Nanobody edits at the surface of a cyanobacterial phosphatase-like domain

The nanobody covered a surface made up of an N-terminal strand, a largely hydrophobic helical face and the loops beside it. This surface belonged to the beta-lactamase hydrolase-like protein phosphatase-like domain-containing protein from Cyanophyceae, of which the sequence below may be one domain. All structures and effects on binding were computed, and none was measured.

Target sequence: METIQKINDELAIAGQISAAELSLIAEQGYKSILNLRAPDEEGFNDLEQISAWDLGLKYLNIPMHQINPQIALFVLQQIAELPKPMLIHCDCASRSVAMALIYIATRQGISLEDAFAQAKKLGVA

Starting nanobody: EVQLLESGGGEVQPGGSLRLSCAASGFTSGIYFMSWYRQAPGKQREWVSTILTPSIIEYAESVKGRFTISRDNAKNTLYLQMSSLRAEDTAVYYCATLDIRSPGGRIYLYRYWGQGTLVTVKP

This is the structural model for those sequences.
Amino acid sequence: METIQKINDELAIAGQISAAELSLIAEQGYKSILNLRAPDEEGFNDLEQISAWDLGLKYLNIPMHQINPQIALFVLQQIAELPKPMLIHCDCASRSVAMALIYIATRQGISLEDAFAQAKKLGVA
Amino acid sequence: EVQLLESGGGEVQPGGSLRLSCAASGFTSGIYFMSWYRQAPGKQREWVSTILTPSIIEYAESVKGRFTISRDNAKNTLYLQMSSLRAEDTAVYYCATLDIRSPGGRIYLYRYWGQGTLVTVKP
Repeated sequence: METIQKINDELAIAGQISAAELSLIAEQGYKSILNLRAPDEEGFNDLEQISAWDLGLKYLNIPMHQINPQIALFVLQQIAELPKPMLIHCDCASRSVAMALIYIATRQGISLEDAFAQAKKLGVA
Repeated sequence: EVQLLESGGGEVQPGGSLRLSCAASGFTSGIYFMSWYRQAPGKQREWVSTILTPSIIEYAESVKGRFTISRDNAKNTLYLQMSSLRAEDTAVYYCATLDIRSPGGRIYLYRYWGQGTLVTVKP
């Protein structure tokens, strides 16, 4: 049972990743990680960023306790700019699934409003 | 127990068409995304296409315009309509799902794989 789940050639999603999973991500050729957890969340890994950098991964943390349109626009921009393949992770993967889905939808010309509606319908936003 | 069974593989001439099917069973509840992957001899498995919702569909660049993914929710079956087939499309094609379960509000991600179906595009 894998924690890290590929959606396409560019994106994978996960909940909270372990140190072993971080090493595996680097070995599998991923180039960047986007962590959506806020530092005040229980179980936030303060050492994850340094560990990712030591493995040669680009790493960005954008705290987002829950999906909202203002932060999501910034997150979508960062997903577009971060080197691929990339991993998006949070605590239970819900935010990661939602942002990946919204990103894919908006790249295809689906409106942000419709993309959010679809994420809400799926129960991930 | 989730089970995925691919069918529809076979031999075809270049430029020909095939339709792959993936019958899914054993899902308990929740949301799942469905995908096709393929693995050519001596190569790593590569992503082909994913259907996340009826309107959110992704294709690998190498198959855009030639392959169409679709899903029949009533039959719980995933399809891949392949056309304009080329020699480089020869591979074992795998159906895969990403099952999203939220028992007690905690989300778990499970990936399930089928056994594969061979597609051979004759030289």

Residues were numbered sequentially along each chain, without an antibody numbering scheme. All three binding loops (CDR1 to CDR3) met the target at the start. CDR1 lay against target Val97 and Leu122. CDR2 covered the helical face around target Leu101 and Ile104 and formed hydrogen bonds to Gln108 and Gln118. It also met the strand around target Ile7, alongside the binder's framework residue Trp47. CDR3 stretched from target Gln5 and Lys6 to Ala93 and Ser94.

1. Ile107→Val, in CDR3, was strongly favored by the calculation over the starting nanobody. Valine, one carbon smaller, rested against target Ser94 just as isoleucine had, while the neighboring binder Arg106 gained a salt bridge to target Asp91. The benefit may have come from the loop settling so that these charges could pair, since the contact at position 107 itself did not explain it. This became the working design.

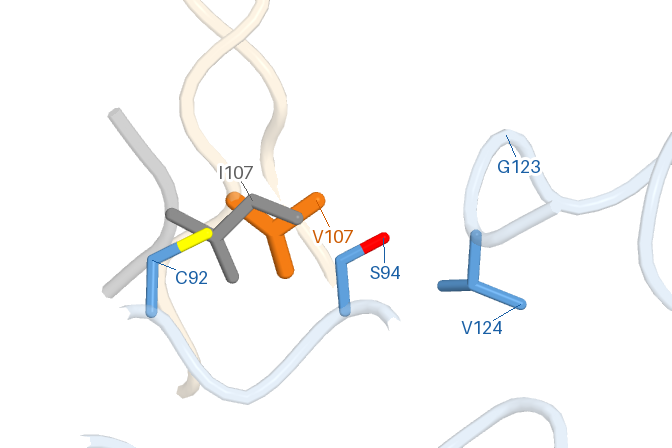
Ile107→Val, with the old side chain in gray, the new one in orange, and target Cys92, Ser94, Gly123 and Val124 in blue. Here and below, any dashes link polar atoms that lie close in one sampled model; a bond that most other predictions lack is treated as absent in the text.

2. Tyr110→Asn, in CDR3, scored below the working design. The tyrosine had touched target Met1 in the starting nanobody, but neither it nor asparagine now had a stable partner. Elsewhere, binder Arg106 lost its hold on target Asp91 and Cys92, and binder Leu109 left target Ile13. The tyrosine may therefore have helped indirectly, by supporting the shape of the loop.

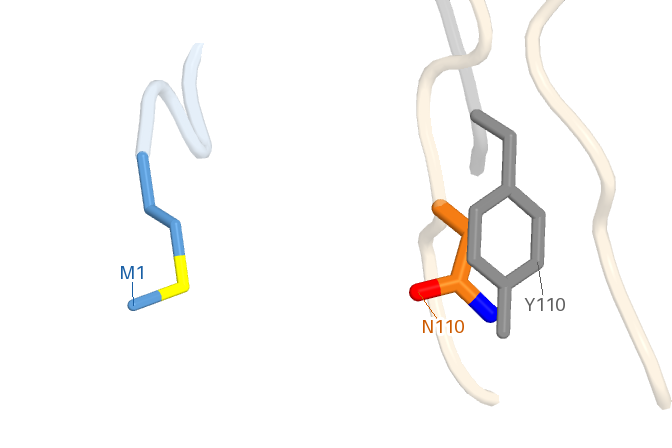
Tyr110→Asn, shown with target Met1.

3. Arg111→Gln, in CDR3, made predicted binding much weaker. Arginine had formed hydrogen bonds to target Gln5 and the backbone of Lys6, whereas glutamine kept only the bond to Gln5. Binder Leu109 also lost its packing against target Gln5 and Ile13, and new contacts from binder Phe33 and Trp47 to the strand did not compensate. The shorter, neutral side chain probably could not span the strand as arginine did.

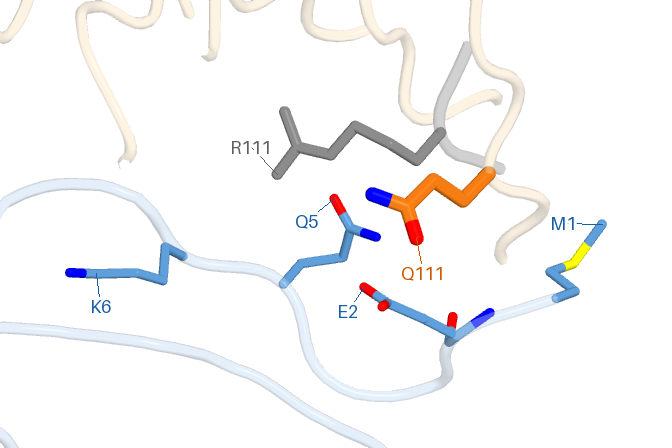
Arg111→Gln beside target Met1, Glu2, Gln5 and Lys6.

4. Thr53→Phe, in CDR2, ranked far worse than the working design. Threonine had both hydrogen-bonded to target Gln118 and packed against it. The edited nanobody could not be placed reliably on the target, so its contacts were unknown. Plausibly, a large ring without a hydroxyl was a poor match for this close polar contact.

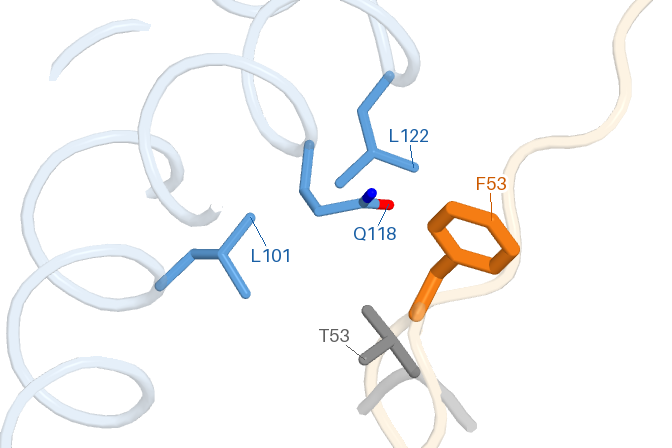
Thr53→Phe with target Leu101, Gln118 and Leu122.

5. Ser102→Val and Tyr110→Ala, made together in CDR3, were disfavored by the calculation. Serine had only grazed target Gly123, and valine made no lasting contact. Position 110 had no consistent partner before or after. The contacts did not explain the decline, and it could not be assigned to either edit alone.

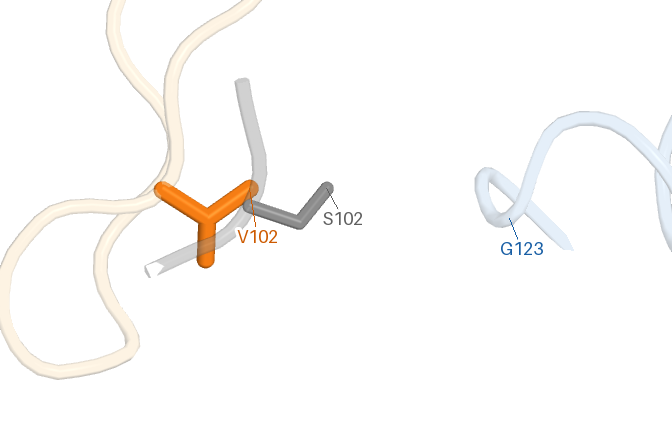
Ser102→Val, shown with target Gly123.

6. Ser102→Ile gave stronger predicted binding. Isoleucine packed against target Gly123, which serine had scarcely reached, and binder Val107 gained a contact with target Cys92. Glycine leaves its backbone accessible, and the longer nonpolar side chain probably had enough reach to cover it. The edit joined Val107 in the working design.

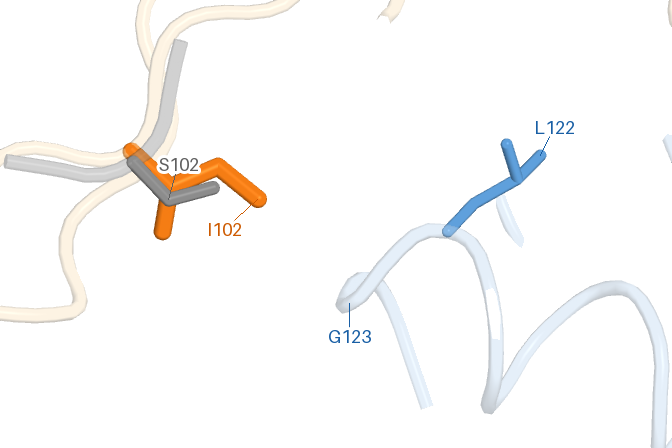
Ser102→Ile near target Leu122 and Gly123.

7. Arg111→Gln, now made in the design carrying Ile102, scored far below it. Glutamine merely lay against target Gln5, and the hydrogen bonds to Gln5 and the Lys6 backbone were gone. Binder Glu58 gained a salt bridge to target Arg107 and a hydrogen bond to target Gln108, but these did not offset the loss. As in design 3, the arginine appeared to anchor CDR3 to the strand.

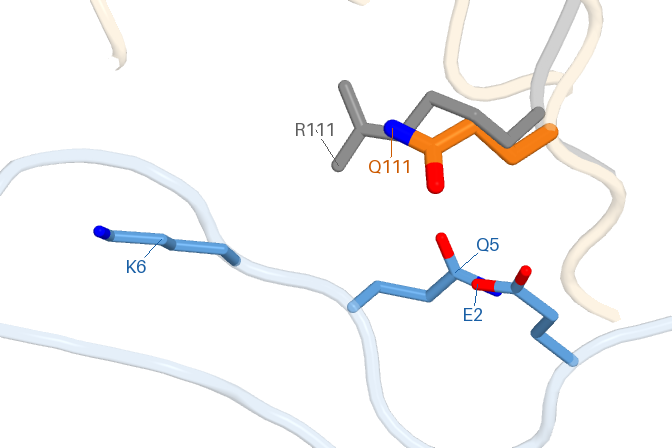
Arg111→Gln with target Glu2, Gln5 and Lys6.

8. Arg106→Ser, in CDR3, ranked worse than the working design. Arginine had paired with target Asp91 and packed against Cys92, while serine only brushed Cys92. A short, uncharged side chain cannot form a salt bridge, and that loss probably contributed to the decline.

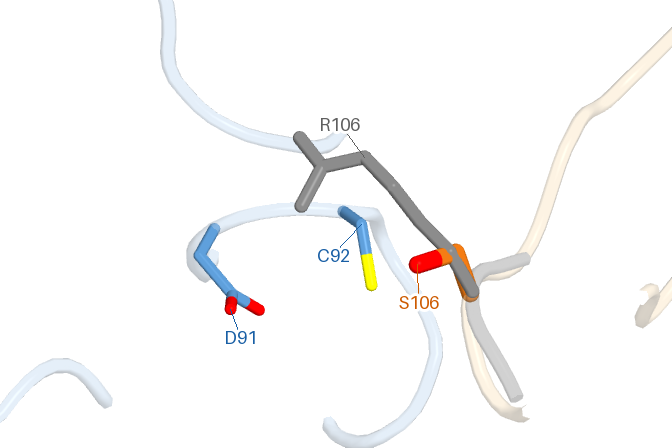
Arg106→Ser beside target Asp91 and Cys92.

9. Thr50→Lys, in CDR2, was strongly disfavored by the calculation. Threonine had formed a hydrogen bond to the backbone of target Ile7. With lysine, no dependable arrangement of the complex emerged. A long, charged side chain may have been hard to accommodate so close to the strand, although there were no new contacts from which to judge.

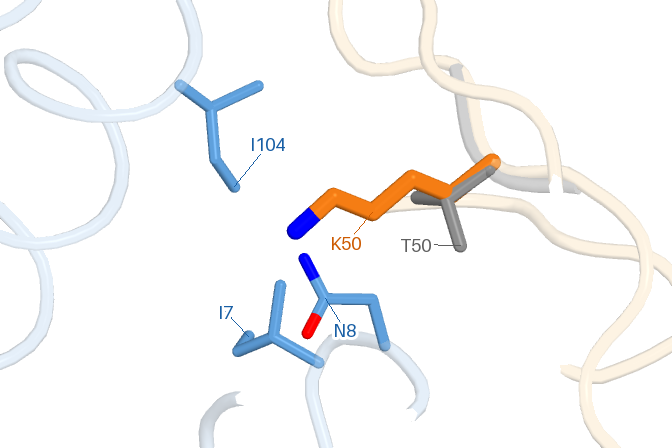
Thr50→Lys, with the variant laid onto the earlier design's pose, near target Ile7, Asn8 and Ile104.

10. Leu52→Tyr in CDR2 and Val107→Phe in CDR3 together scored above the working design. Tyrosine kept leucine's packing against target Leu101 and Ile104 and added a hydrogen bond to the Ile7 backbone, while binder Trp47 and Thr50 lost theirs to that residue. Phenylalanine kept valine's contacts with target Cys92 and Ser94 and extended to Ala93, Val97 and Val124. Binder Ile31 also reached target Gly123 and Val124, although binder Ile56 left target Ile104. Either the new hydrogen bond or the broader packing could have helped, and their shares were not separated. Both edits were carried forward with Ile102.

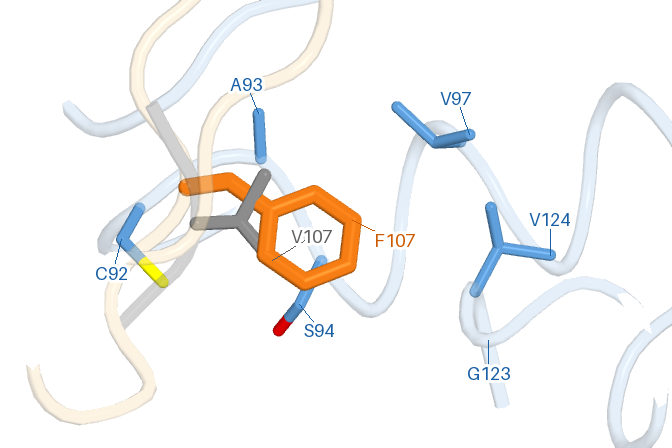
Val107→Phe among target Cys92, Ala93, Ser94, Val97, Gly123 and Val124.

11. Phe107→Ile, which restored the starting residue, made predicted binding much weaker. Of the patch that the ring had covered, isoleucine touched only target Ser94. Binder Ile31 lost target Gly123 and Val124, and binder Arg106 lost its salt bridge to target Asp91. Added packing by binder Ile102 and Leu109 did not make up for this. The flat ring apparently filled the site in a way that a branched aliphatic side chain could not.

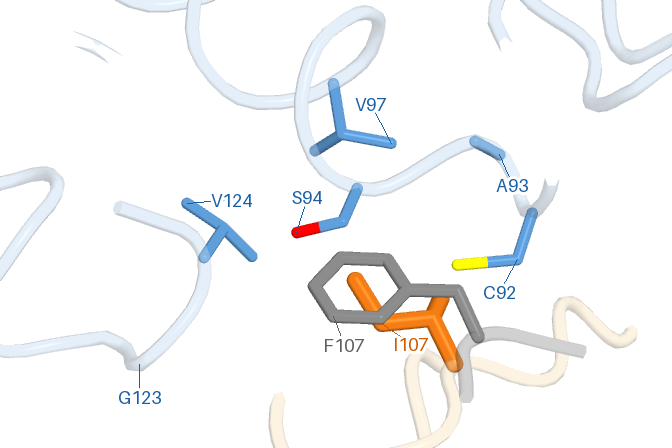
Phe107→Ile with target Cys92, Ala93, Ser94, Val97 and Val124.

12. Ile56→Gln, in CDR2, ranked far worse than the working design. Isoleucine had sat on the helical face against target Leu101, Ala105 and Gln118. The position of the edited nanobody was too uncertain for contacts to be assigned. Burying a polar amide against leucine and alanine would cost it hydrogen bonds to water, which may account for the result.

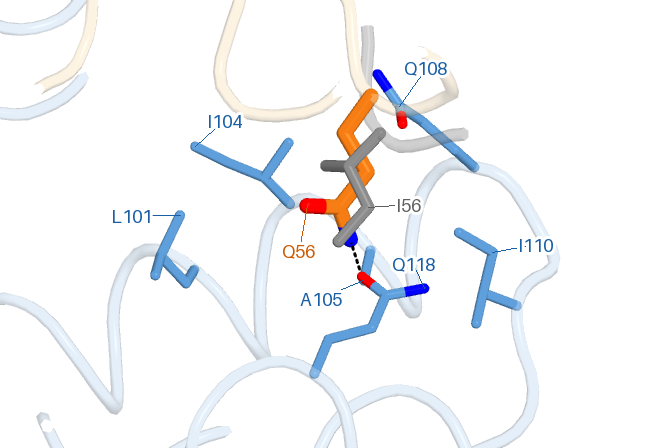
Ile56→Gln with target Leu101, Ile104, Ala105, Gln108, Ile110 and Gln118.

13. Phe107→Tyr scored far below the working design. Tyrosine retained contact with target Cys92, Ala93, Ser94 and Val124 and added a hydrogen bond to the Gly123 backbone. However, it no longer touched target Val97, and binder Ile31 came away from target Leu122. Making room for the hydroxyl may have disturbed hydrophobic packing that was worth more than the new bond.

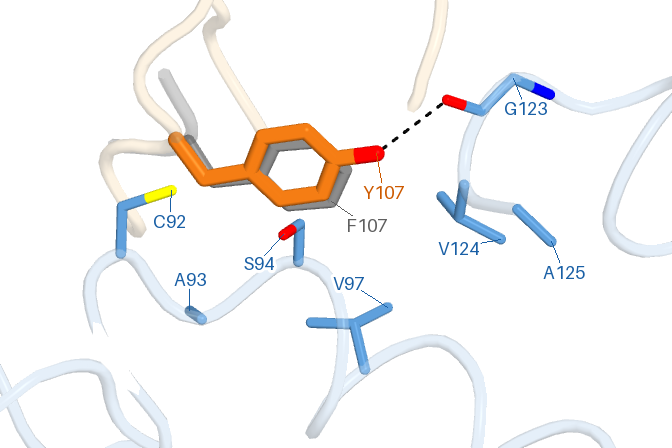
Phe107→Tyr among target Cys92, Ala93, Ser94, Val97, Gly123, Val124 and Ala125.

14. Thr50→Phe was strongly disfavored by the calculation. In the working design, threonine made only a glancing contact with target Ile7. Phenylalanine reached target Ile104, but binder Tyr52 lost that same partner, and binder Ile31 lost target Gly123 and Val124. The ring seemed to compete with Tyr52 for space. Together with the lysine in design 9, this suggested that position 50 had little room for a large side chain.

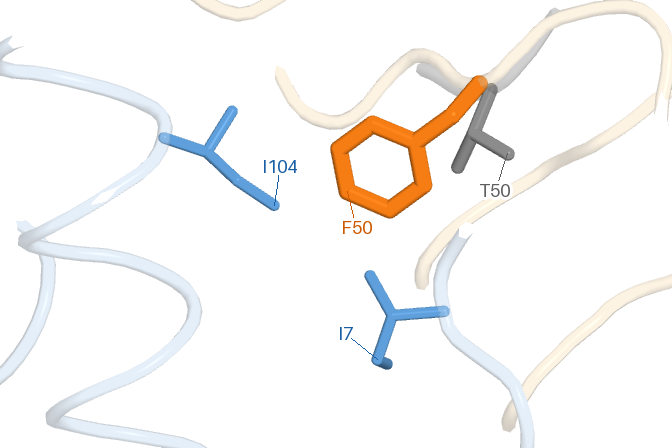
Thr50→Phe near target Ile7 and Ile104.

15. With Arg111→Asp, predicted binding was much weaker. Aspartate touched target Gln5 but made none of arginine's hydrogen bonds to the strand. Binder Ile31 left target Gly123 and Val124, and the salt bridge from binder Arg106 disappeared, although binder Thr50 regained its bond to the target Ile7 backbone. Aspartate is short and normally cannot donate a side-chain hydrogen bond, so the result again pointed to arginine's reach and donor groups.

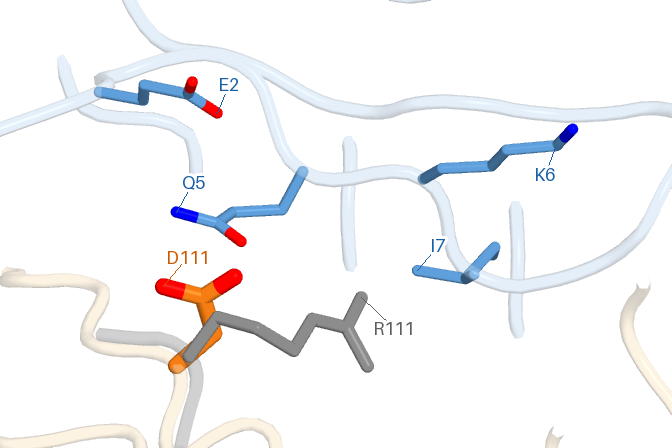
Arg111→Asp beside target Glu2, Gln5, Lys6 and Ile7.

16. Arg106→Pro ranked worse than the working design. The salt bridge to target Asp91 and the packing against Cys92 were lost, and proline found no stable partner. Binder Ile31 also withdrew from target Gly123 and Val124. Proline may have constrained the loop, but the similar decline with serine suggested the missing arginine contacts as the common cause.

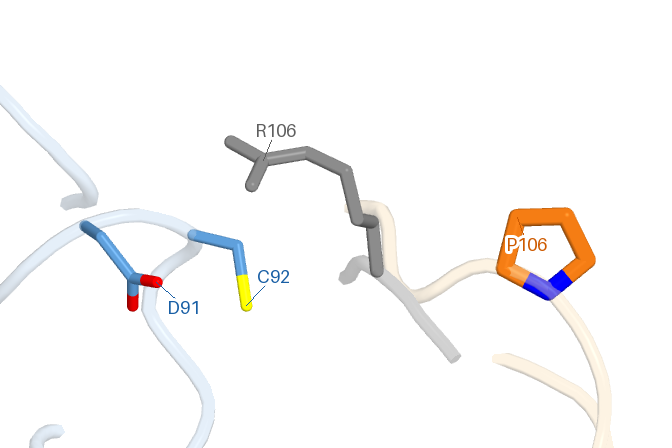
Arg106→Pro with target Asp91 and Cys92.

17. Tyr52→Val scored far below the working design. Tyrosine had linked the strand to the helical face, bonding to the backbone of target Ile7 while its ring lay against Leu101 and Ile104. The valine design yielded no trustworthy model of the complex. Valine lacks the hydroxyl and is shorter than either tyrosine or the original leucine, so it probably left this space underfilled.

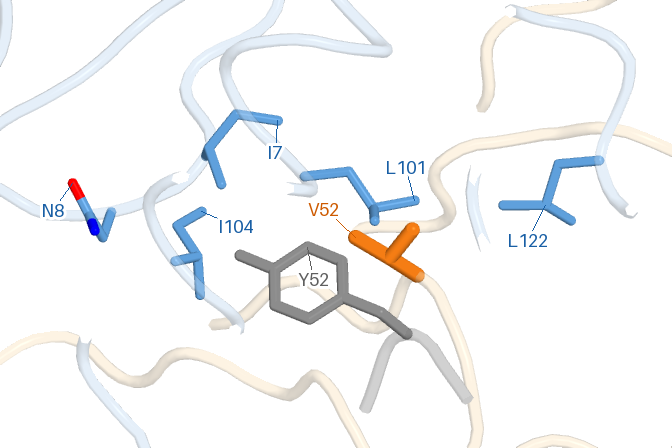
Tyr52→Val with target Ile7, Asn8, Leu101, Ile104 and Leu122.

18. Phe107→Trp was strongly disfavored by the calculation. Tryptophan still met target Cys92, Ser94 and Val124 but lost Ala93 and Val97. Binder Ile31 parted from target Gly123 and Val124, and binder Arg106 no longer paired with target Asp91. The larger ring system probably could not seat as deeply as phenylalanine and shifted its neighbors.

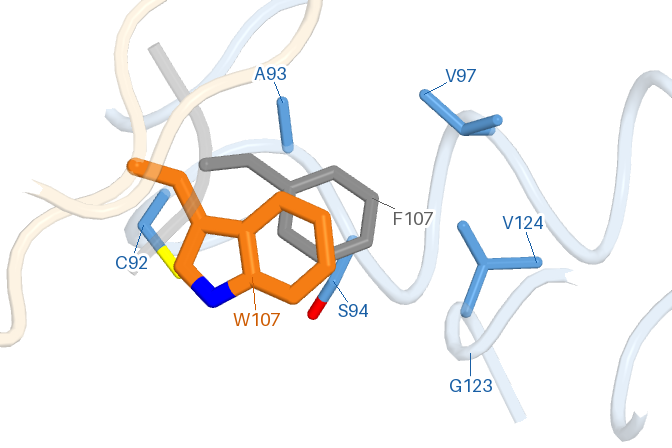
Phe107→Trp among target Cys92, Ala93, Ser94, Val97, Gly123 and Val124.

The best design overall was design 10, which differed from the starting nanobody by Leu52→Tyr, Ser102→Ile and Ile107→Phe. It ranked far better than the start, and its interface was predicted with confidence.

Final nanobody: EVQLLESGGGEVQPGGSLRLSCAASGFTSGIYFMSWYRQAPGKQREWVSTIYTPSIIEYAESVKGRFTISRDNAKNTLYLQMSSLRAEDTAVYYCATLDIRIPGGRFYLYRYWGQGTLVTVKP

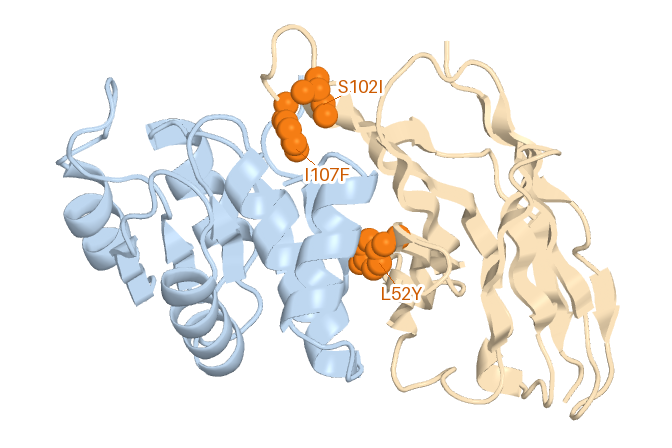
The whole final complex, with the target in pale blue, the binder in pale orange and the side chains that differ from the start as orange spheres.

The predictions favored a binder with closely fitted hydrophobic side chains flanked by polar anchors. At binder position 107 they preferred phenylalanine, which reached target Ala93 and Val97 as well as Cys92, Ser94 and Val124. On the helical face they favored a nonpolar Ile56 against target Leu101 and Ala105, and Tyr52, which combined packing with a hydrogen bond to the target Ile7 backbone. The preferred polar anchors were binder Arg111 at target Gln5 and Lys6, the small hydroxyl-bearing Thr53 at target Gln118 and, with a smaller effect, Arg106 at target Asp91. Isoleucine was favored over serine at binder position 102, although its packing against target Gly123 did not persist in the final interface.

The predictions argued against large side chains at binder positions 50 and 53, a small one at 52, a polar one at 56, and the tested replacements of Arg106 and Arg111. They also disfavored isoleucine, tyrosine or tryptophan in place of Phe107, and both designs that removed Tyr110, even though it had no stable contact of its own. At this surface, they favored preserving the fit around target Val97 and Ile104 over adding a hydrogen bond or extra bulk that disturbed it.